# Mutational analysis of a nanobody against a GntR family regulator

The target was a GntR family transcriptional regulator from Bacillaceae, the repressor for the pyruvate dehydrogenase complex.

Target sequence: MHSHTVNNNSRAIKRKSLSQIVADELRKRIWTGELTFGERLLEADLSSELDISRSSLREAMQTLEYEGLVVNKARKGTFVYNFTKHDMKEINELRYLIEIPALIKTVSHITDHDIEYLKQLLDDMTRLLEEENWYKLFNLDMTFHLTLVNLCGNSRIIKTYKVIQTQIRTFLSQLEPFYAQNKTMFTQEHSMLLDAFKARDEEAVERLAKAHIKQVAVSLDFLESF

Starting nanobody, numbered sequentially along the chain: QVQLQESGGGLVQAGGSLRLSCAVSGINGTIRRMYWYRQAPGKQRELVAIININDKTLYADSAKGRFTISRDNTKNTVYLQMDNLKPEDTAVYYCNAVFRGERYWGQGTQVTVSS

Predicted complex (target, then binder):
């Protein structure tokens, strides 16, 4: 069945399914700390609160389980995955091993148009940082890095990065307290990396990307258990 | 609608103490994570302290050892006890809370520490 909109504003916006909307909401609550690591998710309460069917909620939970954000423990229920500081360091190490080679490859493929788009992202990130909108800020940070990884020209690297990106995003949320005290560092790290791409300086890209990802691990070491 | 209201600010001599309060109203439920931020004239707003629903806390380096964040979940209220205040603690102090994935800010309360 073809649906044709007569209306000039009808660029078809692909509507998310109800389970996708629910999954997005639950991710948001995990990433903002409203749902804590290791917390039991009470399906009846969530289904009632969100005004949705149990089947839609289960579908969303399955998506989150596939992404590694929740775990179903037989006869005990469903829990937010209990990410430890050790888990976050392992995830960051995997990011390092995948992202650094990707960014190096991107140097030879990146266009001036791509750089202008990334500059706009960085400007938006700077504004969100000043507004203390950490949820949107970290979402744009992931878009910044994914945009660069997508340009590397290796589809297997890109697919692998996308698989782990939800977990990278999850531990990035734990760095809010660090960056709230170090706003200049956040802006400088991304600006310097973008400048290196603008210069097509492969050696600088490698050095700055390594430093940026290593700084994340250092930042985790300075945060108390939360 | 969710509203945050800070109180307890004022003028105090260096070395003195103040206790800030922030009450959250307009919700049906418990606020799980609450924050104190501050902004000094001409500076960026900075985090001071965080408290989770399980009472775990995290402090900015500038606040450690001098400031204590606490909460009363029955009143959806967060407190900031500030001891041994210094002139550089002079700022507008803002409370902030996340409820159902949304972040809400108070209007702020002025703290002025005279030398």
């Amino acid at each position: 069945m073809h649906s044709h909109t007569v209306n000039n504003n009808s660029r078809a916006i692909k509507r998310k399914s109800l389970s996708q909307i629910v999954a997005d909401e639950l991710r948001k609550r995990i990433w903002t700390g409203e749902l804590t690591f290791g917390e039991r998710l009470l399906e009846a309460d969530l289904s009632s609160e969100l005004d949705i069917s149990r089947s839609s909620l289960r579908e969303a939970m399955q998506t989150l389980e596939y992404e590694g954000l929740v775990v179903n423990k037989a006869r005990k229920g469903t829990f937010v995955y209990n990410f430890t500081k050790h888990d976050m360091k392992e995830i960051n190490e995997l990011r390092y091993l995948i992202e650094i080679p990707a960014l190096i490859k991107t140097v030879s493929h990146i266009t001036d148009h791509d750089i202008e788009y990334l500059k706009q992202l960085l400007d938006d990130m700077t504004r969100l940082l000043e507004e203390e909108n950490w949820y949107k800020l970290f979402n744009l940070d992931m878009t910044f890095h994914l945009t660069l990884v997508n340009l590397c020209g290796n589809s297997r690297i890109i697919k692998t990065y996308k698989v782990i990106q939800t977990q990278i995003r999850t531990f990035l949320s734990q760095l809010e307290p660090f960056y709230a005290q170090n706003k200049t560092m956040f802006t400088q790290e991304h600006s310097m990396l973008l400048d290196a791409f603008k210069a097509r300086d492969e050696e600088a890209v490698e050095r700055l990307a390594k430093a940026h990802i290593k700084q994340v691990a250092v930042s985790l070491d300075f945060l108390e258990s939360f | 609608q969710v509203q945050l209201q800070e109180s307890g600010g004022g003028l105090v001599q260096a070395g003195g103490s103040l206790r800030l309060s922030c009450a959250v109203s307009g919700i049906n439920g418990t606020i799980r994570r609450m924050y104190w931020y501050r902004q000094a004239p001409g500076k960026q707003r900075e985090l001071v302290a965080i408290i989770n629903i399980n009472d775990k806390t995290l402090y900015a380096d500038s606040a450690k050892g001098r400031f204590t964040i606490s909460r009363d979940n029955t009143k959806n209220t967060v407190y900031l006890q500030m001891d041994n205040l210094k002139p550089e603690d002079t700022a507008v102090y803002y409370c902030n809370a996340v409820f159902r994935g949304e972040r809400y800010w108070g209007q702020g309360t002025q703290v002025t520490v005279s030398s």

All structures and binding outcomes described here were predicted computationally, and none was measured.

## Trial 1: R33M, I50F and Y59S

Together, R33M, I50F and Y59S weakened predicted affinity relative to the starting nanobody, which remained the working design. Binder R33 in CDR1 had rested against target F226, I50 in CDR2 against P177 and F226, and Y59 had grazed Q181. The variant could not be placed reliably, so crowding by the larger phenylalanine was only a possibility.

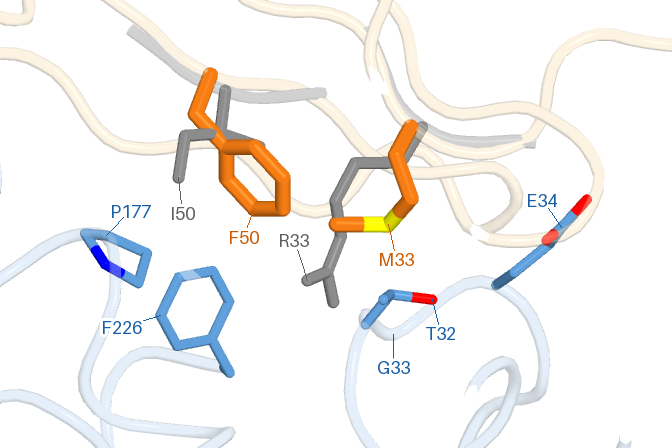
R33M and I50F near target P177 and F226, with old side chains gray, new ones orange and target residues blue. Only one of the repeated predictions is pictured each time, with dashes for its possible hydrogen bonds; the text goes by what most predictions agree on, which may be fewer bonds.

## Trial 2: N52L and R103L

The N52L/R103L variant was predicted to engage the target less strongly than the working design. Binder N52 had lain against target F226, while R103 in CDR3 formed a salt bridge with target E176. No dependable pose emerged, but leucine cannot offer a carboxylate a polar partner, which may have contributed.

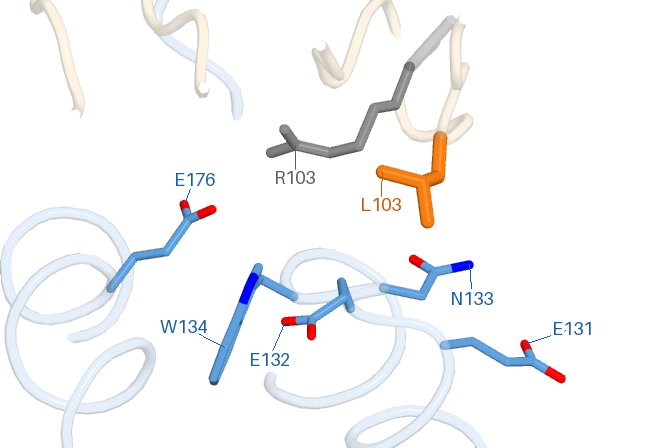
R103L near target E132, W134 and E176.

## Trial 3: R32D and E102D

With R32D and E102D, computed affinity fell far below that of the working design. Binder R32 had hydrogen-bonded to the target E34 backbone and paired with E39, while binder E102 paired with target K28. The variant's placement was uncertain, but an aspartate at position 32 would plausibly repel both target glutamates.

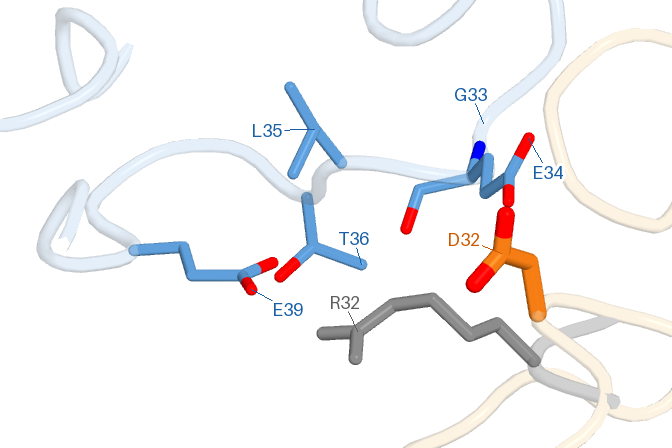
R32D, overlaid on the earlier design's pose, near target E34 and E39.

## Trial 4: R32S and Y35S

Combining R32S with Y35S greatly weakened predicted affinity. Serine could not reproduce the salt bridge from binder R32 to target E39, nor probably the light contacts of binder Y35 with target T32 and E176. Without a credible model of the complex, the two truncations could not be weighed separately.

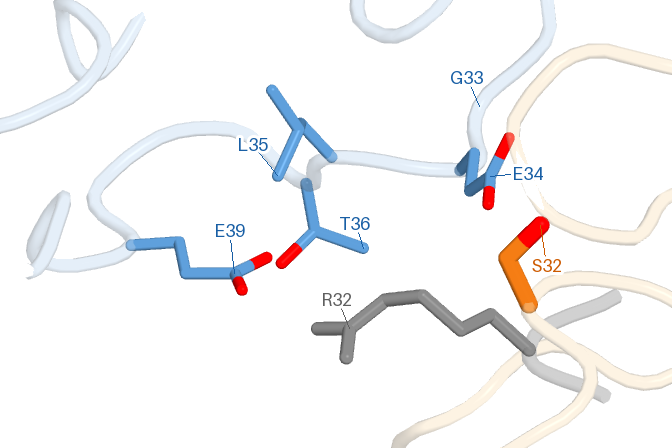
R32S, superimposed on the earlier design's pose, near target E34 and E39.

## Trial 5: Y59F and G101P

The Y59F/G101P variant was modelled as binding far less strongly than the working design, in no well-defined orientation. Binder Y59 had only brushed target Q181, whereas the G101 backbone hydrogen-bonded to target K28 and E34. Proline lacks an amide hydrogen and restricts the backbone, so it may have distorted this part of CDR3.

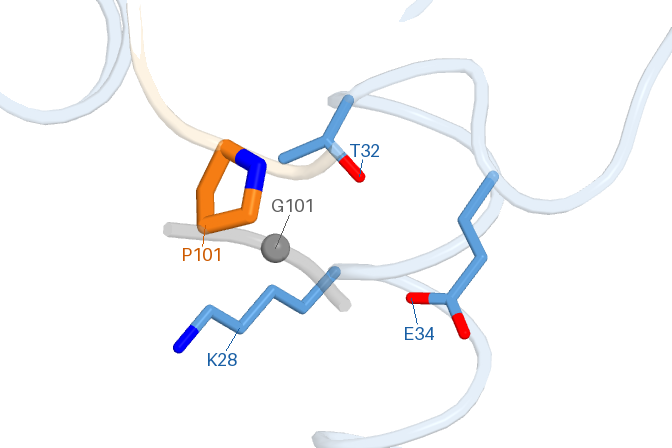
G101P near target K28, T32 and E34.

## Trial 6: I53S and E102D

With I53S and E102D, predicted affinity rose above that of the working design, and both were carried forward. Binder I53 had made no stable contact, while S53 lightly touched target T36 and E39, polar neighbours that may suit serine better. Binder D102 kept the salt bridge to target K28 despite its shorter reach. Neither mutation could be credited alone, but tolerance of E102D here implicated R32D in trial 3.

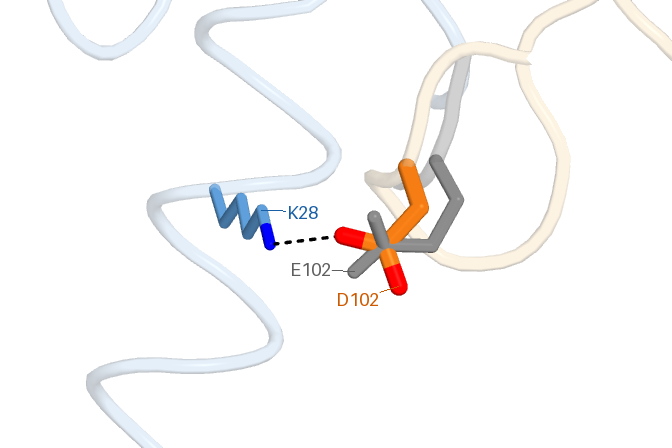
E102D beside target K28.

## Trial 7: R100Y and D102Y

The pair R100Y and D102Y sharply weakened computed affinity relative to the new working design. Binder R100, although close to the like-charged target R29, had formed a salt bridge with E49, and binder D102 another with K28. The variant had no trustworthy pose, but neutral tyrosines could preserve neither charge pair, a likely cost.

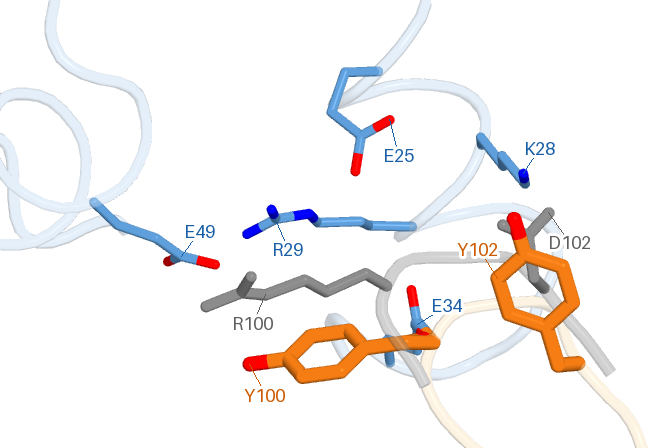
R100Y and D102Y near target K28, R29, E34 and E49.

## Trial 8: R33P, R100Y and G101R

The R33P/R100Y/G101R variant was expected to engage the target far less strongly than the working design. Binder R33 had hydrogen-bonded to the target T32 backbone and contacted G33 and F226, while binder R100 and G101 both hydrogen-bonded to target E34. The new contacts were unresolved. Losing the salt bridge to target E49 and altering the flexibility of two loops could each have mattered.

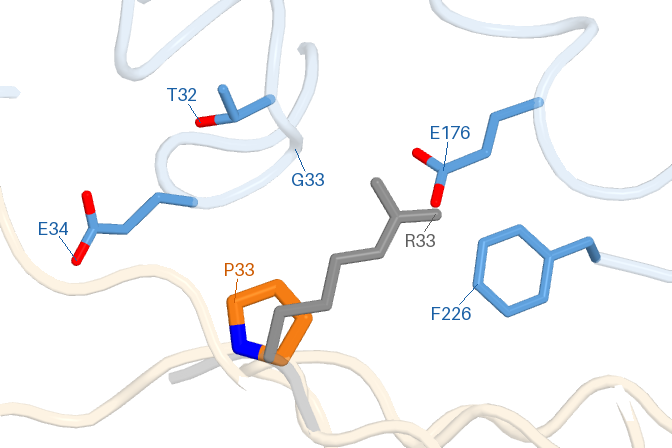
R33P, laid onto the earlier design's pose, near target T32, G33 and F226.

## Trial 9: R33Y, N54K and R103Y

With R33Y, N54K and R103Y, predicted affinity was greatly raised, and all three entered the working design. Binder Y33 gave up arginine's bond to target T32 and packed against E176, P177 and F226. Binder R103 had bonded to the target E132 backbone and paired with E176. Its replacement lay along target N133, W134 and Y135, hydrogen-bonding to the backbones of the latter two and to E176. Binder K54 made no lasting contact, where N54 had skimmed target T36.

The pose also shifted. Binder R32 left target E34 and E39 for the W31 backbone, binder K56 met target F226, and the binder Y59 backbone bonded to target Q181. The tyrosines probably helped by combining broad packing surfaces with polarity, although no mutation was tested alone.

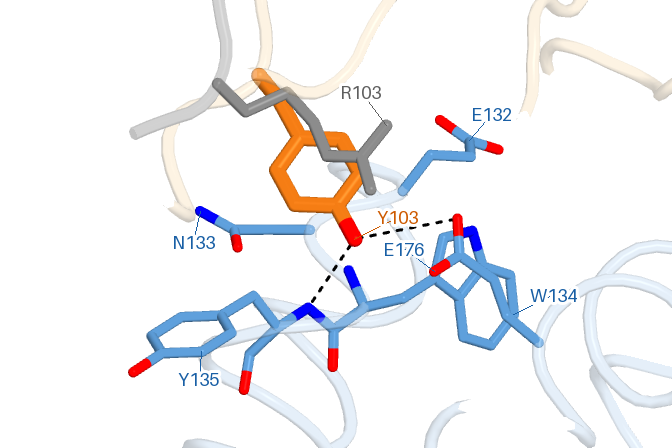
R103Y near target N133, W134, Y135 and E176.

## Trial 10: R32Y and G101S

Introducing R32Y and G101S severely weakened modelled affinity and left the binding geometry uncertain. Binder R32 had bonded to the target W31 backbone and rested on T32 and G33, a fit that a rigid ring might not match. Binder G101 had only grazed target K28, T32 and Y135, so any cost of serine may have reflected limited space or loop shape.

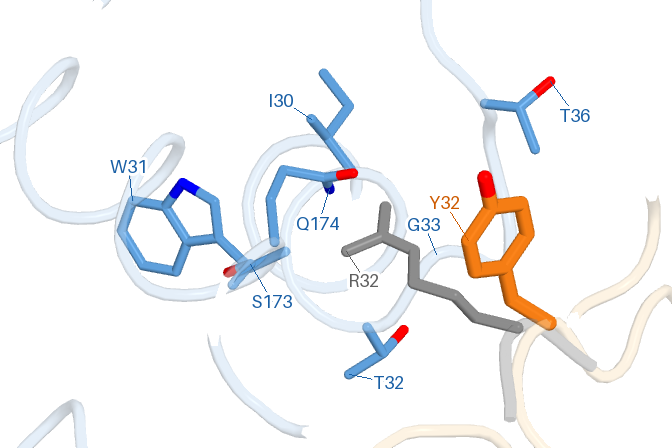
R32Y near target W31, T32 and G33.

## Trial 11: N52L and Y59E

The N52L/Y59E variant was predicted to bind much less strongly than the working design. Binder N52 had contacted target F226, and Y59 had bonded to target Q181 through its backbone, which glutamate could in principle also do. With no reliable pose, the contacts did not explain the loss, although N52L had now appeared in two weaker variants.

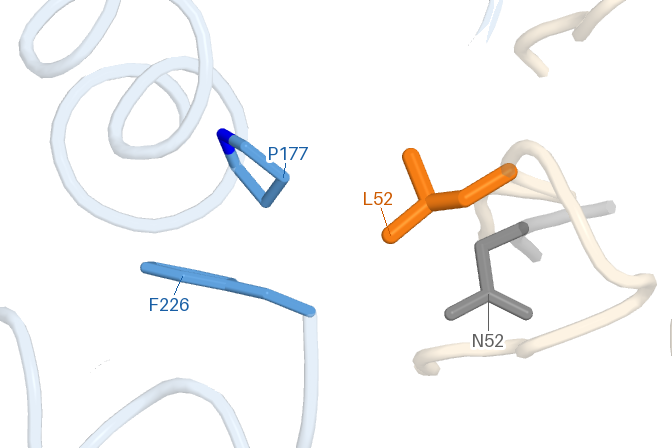
N52L near target P177 and F226.

## Trial 12: L58Y and G101N

With L58Y and G101N, computed affinity dropped far below that of the working design. Binder L58 had nestled against target Q181, F222 and F226, where tyrosine may have been too bulky. Asparagine might equally have disturbed CDR3 near target K28 and Y135. The complex was too uncertain to distinguish these explanations.

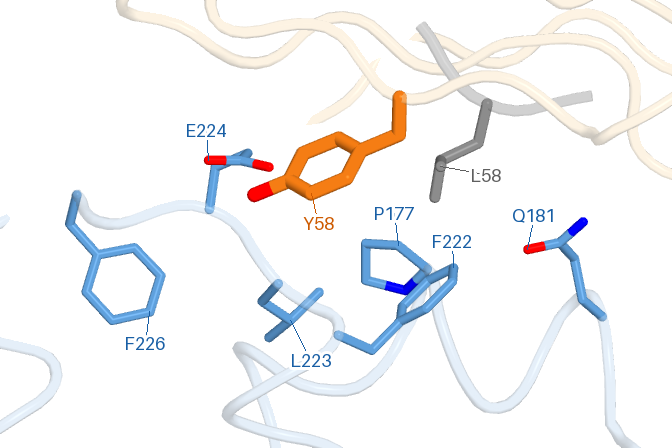
L58Y near target Q181, F222 and F226.

## Trial 13: Y33S and I50V

Together, Y33S and I50V greatly weakened predicted affinity. Binder S33 merely brushed target T32, losing tyrosine's packing against E176, P177 and F226, whereas binder V50 retained isoleucine's contacts with P177 and F226. Binder R32 returned from target W31 to E34 and E39, and the links from binder Y59 to target Q181 and binder R100 to target E34 were lost. This suggested that the Y33 ring helped sustain the shifted pose, though I50V may have contributed.

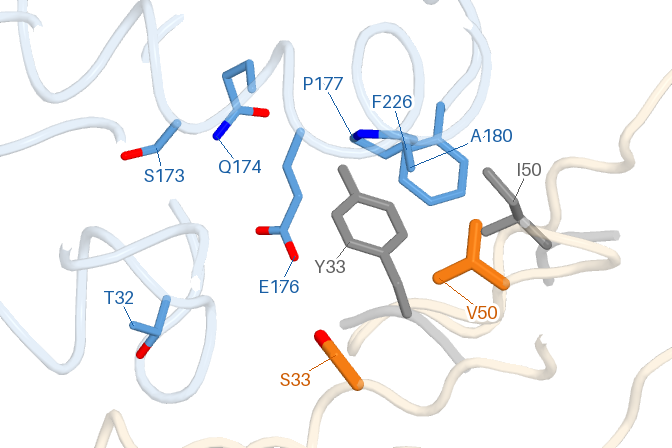
Y33S and I50V near target T32, E176, P177 and F226.

## Trial 14: M34V and V98G

The M34V/V98G variant was predicted to engage the target more strongly than the working design, which it replaced. Binder position 34 made no persistent target contact before or after, and G98 lost valine's marginal contact with target E176. Direct contacts therefore did not explain the gain, which may have come from how the loops settled.

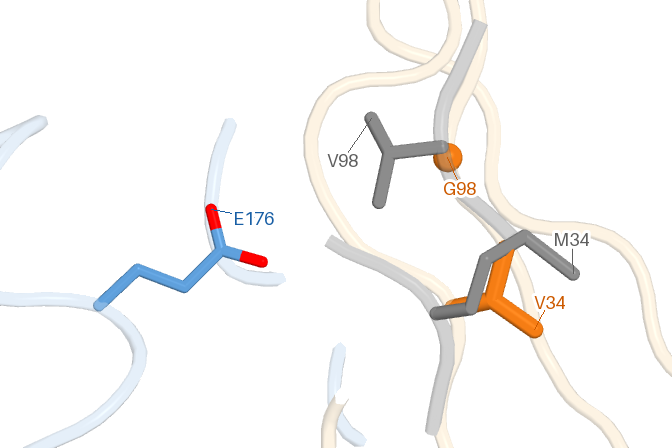
V98G and M34V, shown with target E176.

## Trial 15: R32L and G101T

With R32L and G101T, expected affinity was much lower than that of the working design. Binder R32 had hydrogen-bonded to the backbones of target I30, W31 and S173, whereas leucine only packed against T32 and G33. Binder T101 pressed more closely on target K28 and Y135 than glycine had, and binder Y103 lost its bond to the Y135 backbone. Gains elsewhere, including a hydrogen bond from binder Y37 to target E132, apparently did not compensate.

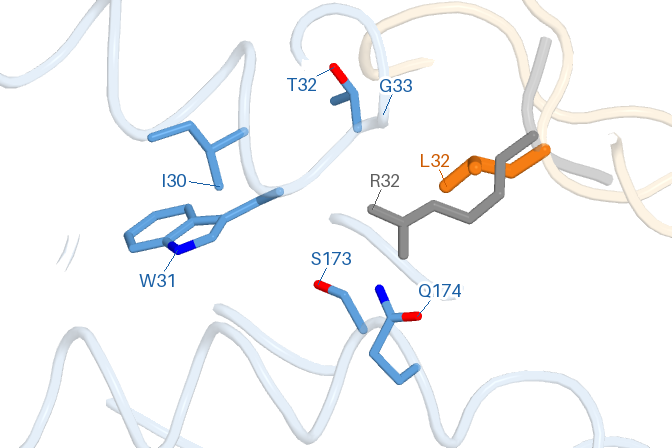
R32L near target I30, W31, T32 and S173.

## The final design: R33Y, M34V, I53S, N54K, V98G, E102D and R103Y

The best design, from trial 14, also retained the mutations of trials 6 and 9 and was predicted to bind far more strongly than the starting nanobody, through a confidently modelled interface.

Final sequence: QVQLQESGGGLVQAGGSLRLSCAVSGINGTIRYVYWYRQAPGKQRELVAIINSKDKTLYADSAKGRFTISRDNTKNTVYLQMDNLKPEDTAVYYCNAGFRGDYYWGQGTQVTVSS

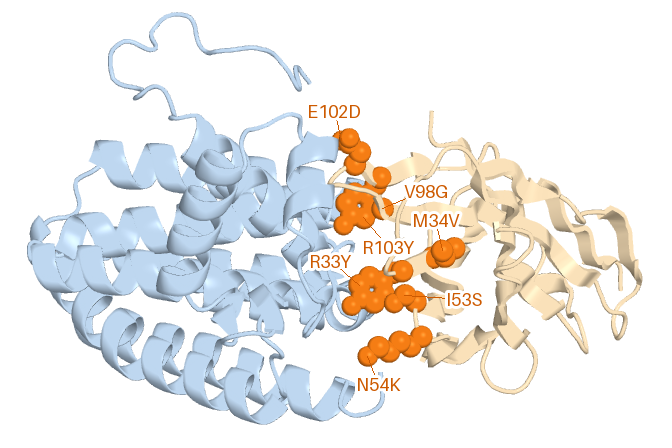
The final complex, with the target pale blue, the binder pale orange and side chains differing from the start as orange spheres.

The predictions favored tyrosines at binder positions 33 and 103, one covering target E176, P177 and F226, the other lying along N133 to Y135 and hydrogen-bonding to E176, as did binder Y35. They favored arginine at 32 to bond with the target backbone, arginine at 100 to pair with target E34 and E49, and glycine at 101. Binder I50, N52, K56 and L58 surrounded target F226, while framework Y37, R45 and W105 engaged target E132.

The predictions disfavored every variant that replaced binder R32, R100 or G101, altered I50, N52, L58 or Y59, or put methionine, proline or serine at 33. Because mutations always came in combination, these preferences at individual positions remain inferences.